User: Here are a protein from an Acidobacteriota bacterium, annotated as containing a periplasmic binding protein domain, and a nanobody designed against it.

Target: MICRMKRLRVVVSLITQDNDFQVEQAAAAEDAARKLGVDVEILYADSDSIQQSQQVLSFVKAKPESRPDGIILEPVGGPALPQVARAAVAENIAWVVLNRDIGYVKELRNKFSAPFFL

Starting nanobody: QVQLQESGGGTVQPGGSLKLSCSAAPESTLSGYAIGWFRQAPGQEREFVAGIYWDVGIPYYADSVKGRFTISRDNAMNAVYLQMNSVKAEDTAVYYCAARRRFRGSNSAEYYDYWGQGTQVTVSS

Modelled complex:
């Protein structure tokens, strides 16, 4: 029996906070994290793919104690940050790309062993 | 425990510049924290202005100050700074420095556990 459980830490990188859809996404992510006992950090790229890359990469390259267990990305650009994704996988960070359907919920369930739903 | 103190407030002309400082006590460990600036005008709720993730140095800004304000940190001085440029009358407020643990949601004030006393910024012509 394991007496100590680590709460999963997830970065959610969203395009913006400027419209109703993105506000609803952020609220849904916070609600899901609360219900599932997952710690979440929500980032806003302000529709700038370079800014999104820099933000997400900084979490990937952080010291182990500051590093997330997973990243859920709503990409600003079509390629979905392939170089950052490779860096994340190399650090054993789960990488999920959100395509505006429920596919990412299934990938998150499969990857983390603890559920995190949007 | 994180102890924060703001300084640098004052009166500035519209279009002018002012630099605010937020010093953490030497015993305060900022690793694992995001440090943010909030402001509160009379009769309004506290409003997020800018923040920085201490460990990685990544800044983030409210839309209302983007391009005009710059947040930075100084590890050696255990401090965070807010450079306010091109200030406007609506920037008049009490400015607070605050700290929250990372992975506790977002930049909403409710997630911040440690607060400074505040420093007044007045933009007047």
């Amino acid at each position: 029996m394991i007496c100590r459980m680590k709460r999963l830490r997830v970065v959610v990188s969203l395009i913006t906070q400027d419209n109703d859809f993105q506000v609803e996404q952020a609220a849904a992510a916070e609600d899901a994290a609360r219900k599932l006992g997952v710690d979440v950090e929500i980032l806003y790229a302000d529709s700038d793919s370079i800014q999104q890359s820099q933000q997400v990469l900084s979490f990937v390259k952080a010291k182990p104690e500051s590093r997330p267990d997973g990243i859920i990305l709503e990409p600003v650009g079509g390629p979905a940050l392939p170089q950052v994704a490779r860096a994340a996988v190399a650090e054993n960070i789960a990488w999920v790309v959100l395509n505006r359907d429920i596919g990412y919920v299934k990938e998150l369930r499969n990857k983390f062993s603890a559920p995190f739903f949007l | 425990q994180v102890q924060l103190q703001e300084s640098g407030g004052g009166t500035v002309q519209p279009g002018g510049s002012l630099k605010l400082s937020c010093s953490a006590a030497p015993e305060s460990t900022l690793s694992g924290y995001a440090i943010g600036w909030f402001r509160q005008a009379p009769g309004q709720e506290r409003e997020f202005v800018a923040g920085i993730y201490w460990d990685v140095g990544i800044p983030y800004y409210a839309d209302s100050v983007k391009g005009r304000f710059t947040i930075s940190r100084d590890n050696a001085m255990n401090a965070v700074y807010l450079q306010m440029n091109s200030v406007k009358a609506e920037d008049t407020a009490v400015y607070y420095c605050a700290a929250r643990r990372r992975f506790r949601g977002s930049n909403s004030a409710e997630y911040y556990d440690y607060w400074g006393q505040g420093t007044q910024v007045t933009v007047s012509s």

How does the nanobody sit?

Expert: All structures and binding effects here are computed estimates, untested by experiment. Numbering runs sequentially along each chain, with no antibody scheme.

The binder's CDR3 runs along a target strand, with R104 and G105 hydrogen bonding backbone to backbone with target V40. Binder F103 nestles among target R9 to V11, D39 to E41, F59 and P68. Target E41 forms a salt bridge with binder R100 and a hydrogen bond with Y53, while CDR2's V56 and I58 rest against helical target S58. This design is the first incumbent.

User: Will D55I, R100E and G105R let the binder engage the target more strongly?

Expert: No, far less strongly, by prediction. No reliable pose emerges. Binder D55 only grazes target S66, but R100E puts an acid where target E41 had a positive partner, and G105R may crowd the backbone pairing.

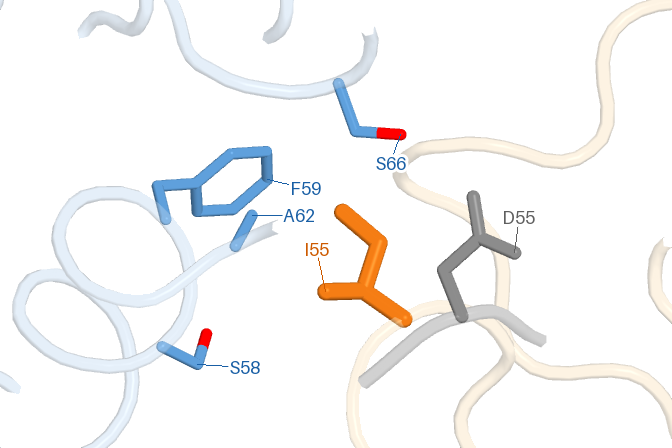
D55I near target S58, F59, A62 and S66, with the old side chain gray, the new one orange and target residues blue. These views use one predicted model apiece and draw its polar contacts as dashes; the text goes by what most predictions agree on, which may be fewer bonds.

User: Evaluate the effect of V56A, R100G and G105E on affinity.

Expert: Predicted affinity decreases sharply, and the binder's placement is uncertain. A56 offers target S58 less surface, G100 cannot form the salt bridge, and E105 adds negative charge to an acidic site. Any could contribute.

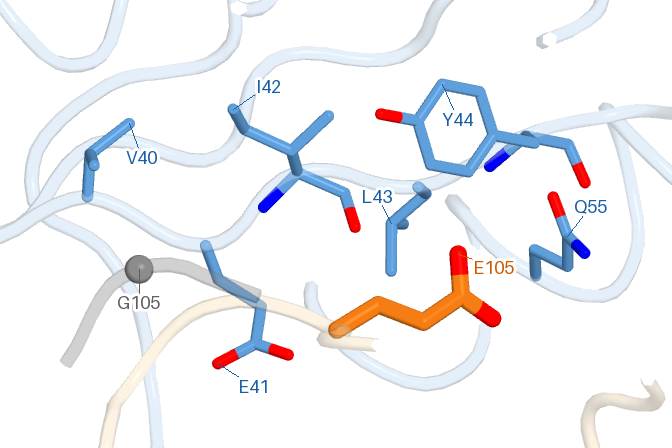
G105E laid onto the earlier pose, near target V40, E41 and I42.

User: Do I58M and F103W make this a weaker binder?

Expert: Not weaker, just about equivalent in the prediction. Binder M58 reaches beyond target S58 to Q55 and F59. W103 keeps the backbone hydrogen bond to target E41 but loses V10 and V40. The extra bulk brings no apparent net gain, so the incumbent stays.

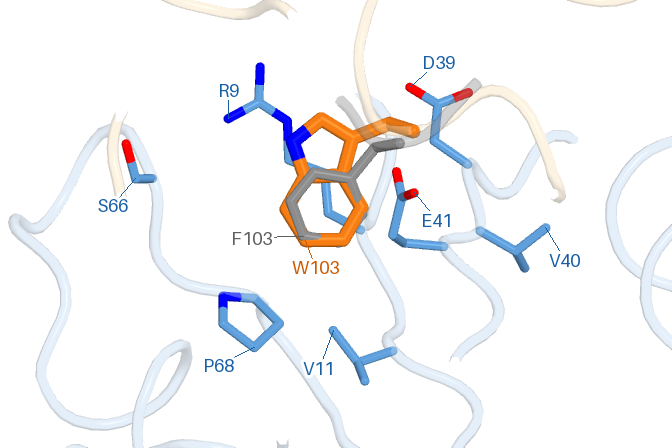
F103W among target R9, V11, D39, E41 and P68.

User: Does binding get worse or better with V56Y, R102Y and F103Y?

Expert: Better, the predictions say, making this the incumbent. Binder Y103 keeps phenylalanine's contacts and adds a hydrogen bond to the target S66 backbone, presumably through its hydroxyl. Y56 extends to target F59 and A62, while Y102 leans against S66 without arginine's hydrogen bonds. Binder I58 loses target S58. No mutation can take sole credit.

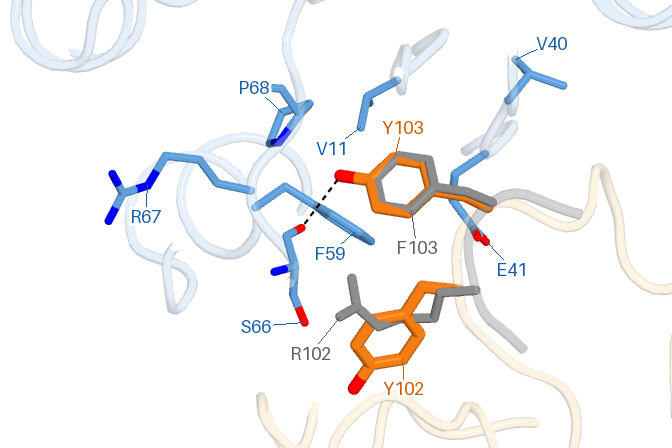
F103Y and R102Y near target E41, F59, S66 and P68.

User: True or false: G32R with Y103R would boost affinity.

Expert: False; predicted affinity drops steeply, with no dependable pose. Binder G32 has no steady contact to lose. Y103R, however, swaps a well-surrounded ring for a flexible, charged chain beside target R9, making it the likelier cause.

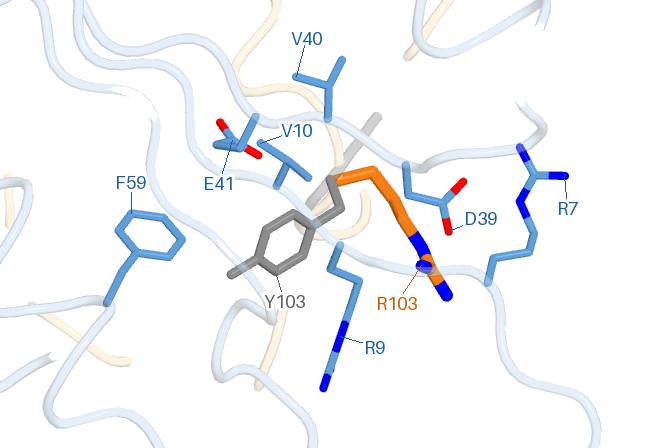
Y103R laid onto the earlier pose, near target R9, D39 and E41.

User: Were the binder to carry T29D and G105S, how would it fare?

Expert: Likely better than the incumbent, which it replaces. The contacts don't explain why. Binder position 29 makes no steady contact before or after, and S105 merely brushes target E30, without glycine's backbone bonds to V40 and I42. Binder S106 loses its hydrogen bond to E30, though binder D63 also loses a like-charge approach to target D18.

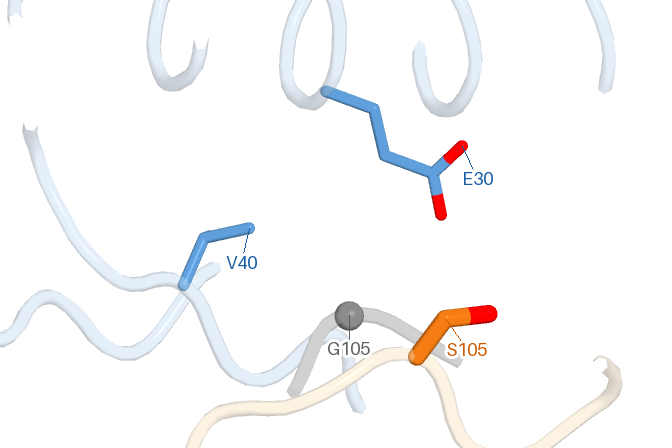
G105S beside target E30 and V40.

User: Will Y56V and Y103F let it engage more strongly?

Expert: No, less strongly, as modeled. Binder V56 loses target A62, and F103 loses F59 and the hydrogen bond to the S66 backbone while picking up R67. New contacts from binder D55 to target S66 and binder Y102 to target F59 apparently don't compensate. The missing hydroxyl is a plausible cause, though it isn't isolated.

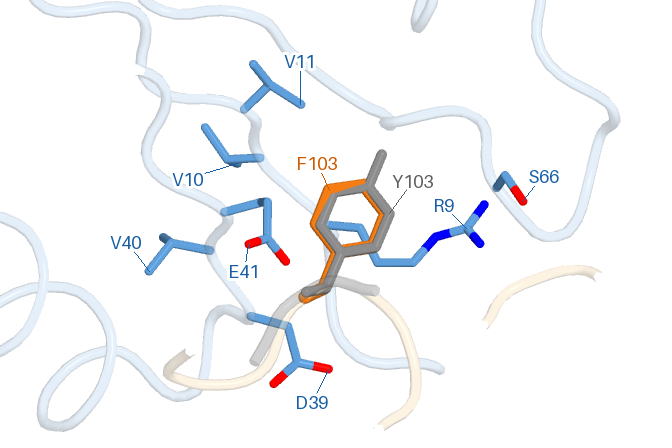
Y103F among target R9, V11, E41 and S66.

User: Evaluate Y53Q, Y102I and R104K together.

Expert: Expected affinity decreases greatly, and no convincing pose forms. Binder Y53 hydrogen bonds to target E41 and covers L43 and F59, a dual role glutamine may fill poorly. Y102 rests on target S66 and R104 only skims V40 and E41, so they have less to lose.

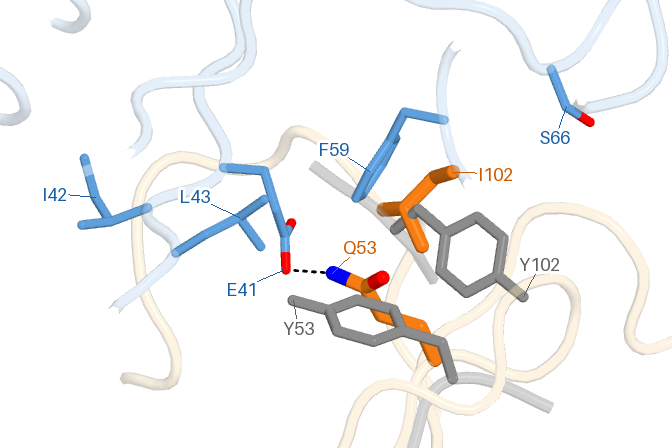
Y53Q and Y102I near target E41, L43, F59 and S66.

User: Do Y56V and Y102I make it a weaker binder?

Expert: Not weaker; predicted stronger, in fact, and this becomes the incumbent. Binder V56 retains target S58, F59 and A62. I102 touches E41 and F59 as well as S66, suggesting that a branched hydrophobe fits well here, although Y103 gives up F59. Binder D55 gains a salt bridge with target K63, and binder S31 meets target E65. Both mutations also appear in poorer designs, which points toward Y103F, and Y53Q or R104K, as the problems there.

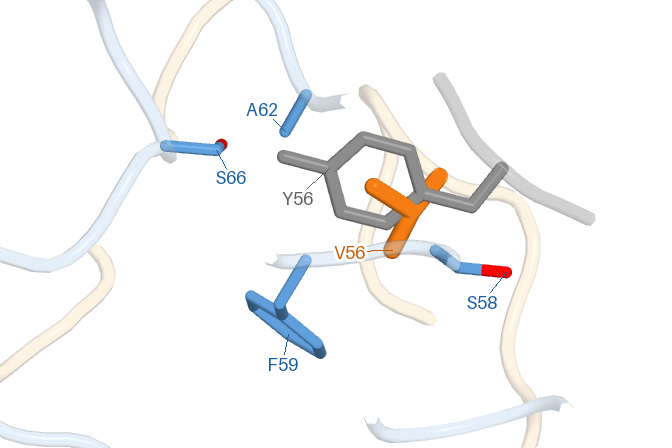
Y56V beside target S58, F59 and A62.

User: Does binding get worse or better with Y53P and Y103R?

Expert: Much worse, most likely, with no trustworthy placement. Both aromatic side chains touching target E41 disappear. Proline cannot supply Y53's hydrogen bond and may distort CDR2, while arginine probably fills Y103's niche badly.

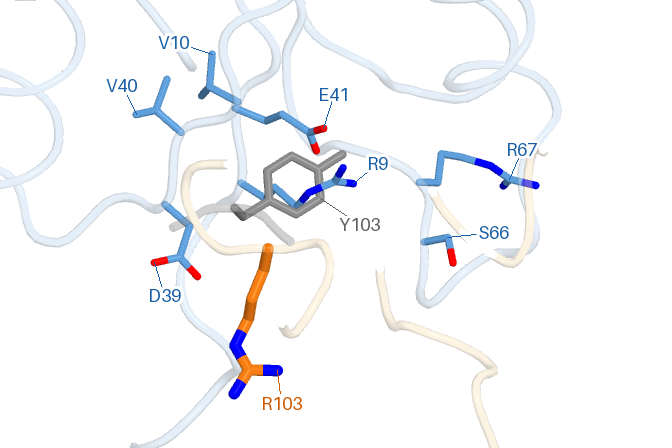
Y103R near target R9, D39, E41 and S66.

User: True or false: Y53K with S106L would boost affinity.

Expert: False; modeled affinity falls a long way, and the pose is unresolved. Lysine could in principle pair with target E41, but lacks the ring that covers L43 and F59. L106 puts a bulky hydrophobe where serine just reaches target E30.

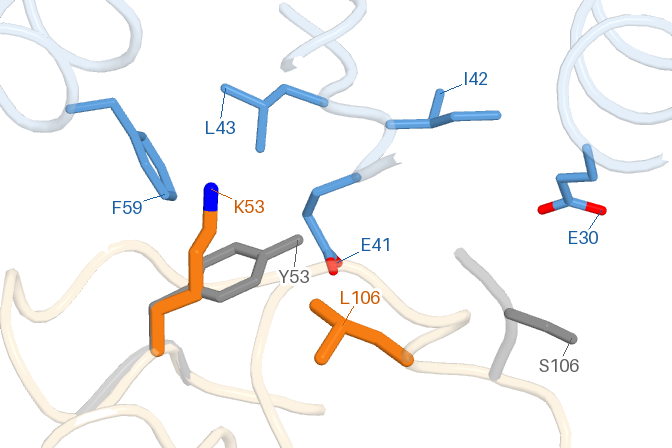
Y53K and S106L laid onto the earlier pose, near target E30, E41, L43 and F59.

User: How would a design carrying G32T and S105T fare?

Expert: Likely on par with the incumbent, which stays. Like the incumbent's S105, T105 touches target E30 and V40 and pairs with the V40 backbone, so an added methyl seems tolerated. Binder T32 settles against target E65, while S31 and D55 trade their bonds with target K63 for backbone-mediated ones to S66 and K63, respectively.

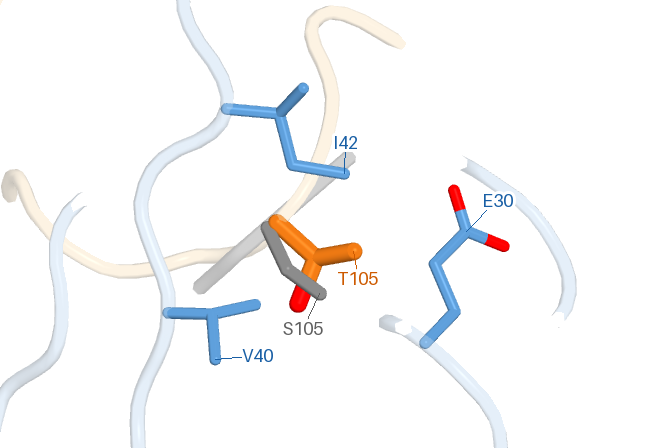
S105T beside target E30, V40 and I42.

User: Will V56M, Y103R and S105R let it engage more strongly?

Expert: No, it is predicted to engage far less strongly. Binder R103 makes backbone bonds to target V40 and E41 and touches D39, but loses R9 to V11, S66 and P68. R105 gains a salt bridge with target E30 while losing V40, and M56 loses A62. Binder S31 and D55 shed contacts too. One new charge pair seems a poor exchange for so much packing.

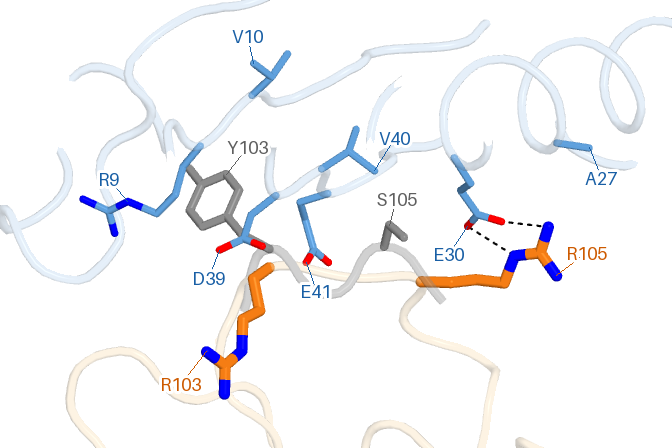
Y103R and S105R near target R9, E30, D39, V40 and E41.

User: Evaluate the effect of Y103N and S106G.

Expert: Computed affinity decreases markedly, with no credible pose. Asparagine is probably too short and polar to replace the ring between target V11 and P68. G106 gives up only a faint touch on target E30, though it may loosen the loop.

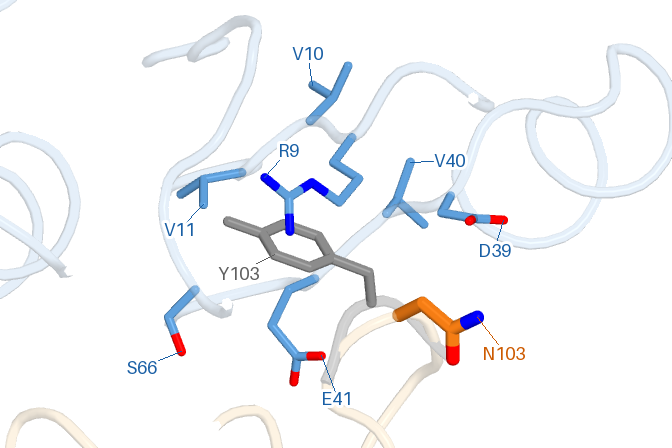
Y103N laid onto the earlier pose, near target R9, V11, E41 and S66.

User: Do R100P and S105L make it a weaker binder?

Expert: Yes, far weaker by prediction, and it cannot be placed reliably. Proline removes the salt bridge with target E41 and constrains CDR3, while leucine may be too large beside target E30 and V40.

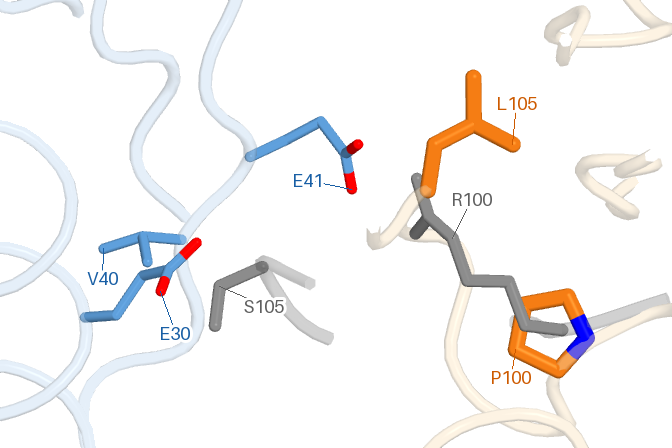
S105L and R100P laid onto the earlier pose, near target E30, V40 and E41.

User: Which design is best overall?

Expert: The incumbent, carrying T29D, R102I, F103Y and G105S, with V56 restored. It has a confidently modeled interface and is predicted to bind far better than the start.

Final nanobody: QVQLQESGGGTVQPGGSLKLSCSAAPESDLSGYAIGWFRQAPGQEREFVAGIYWDVGIPYYADSVKGRFTISRDNAMNAVYLQMNSVKAEDTAVYYCAARRIYRSSNSAEYYDYWGQGTQVTVSS

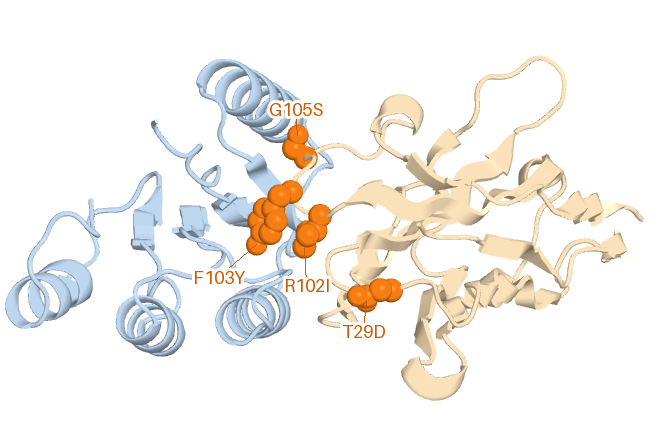
The final complex, with the target pale blue, the binder pale orange and side chains that differ from the start as orange spheres.

User: What does this target want from a binder?

Expert: The predictions favor surrounding target E41 with binder Y53, R100, I102 and Y103. Position 103 suits an aromatic ring, preferably tyrosine, which also bonds to the target S66 backbone. Y53 offers both a hydrogen bond and hydrophobic cover, R100 a positive charge, and I102 compact packing against target F59. Valine suffices at 56 along the helix, and 105 suits a small serine or threonine that pairs with the target V40 backbone.

The predictions disfavor arginine or asparagine at 103, large residues at 105, and replacing Y53 or R100. Those mutations always come with others, so their individual costs remain inferences.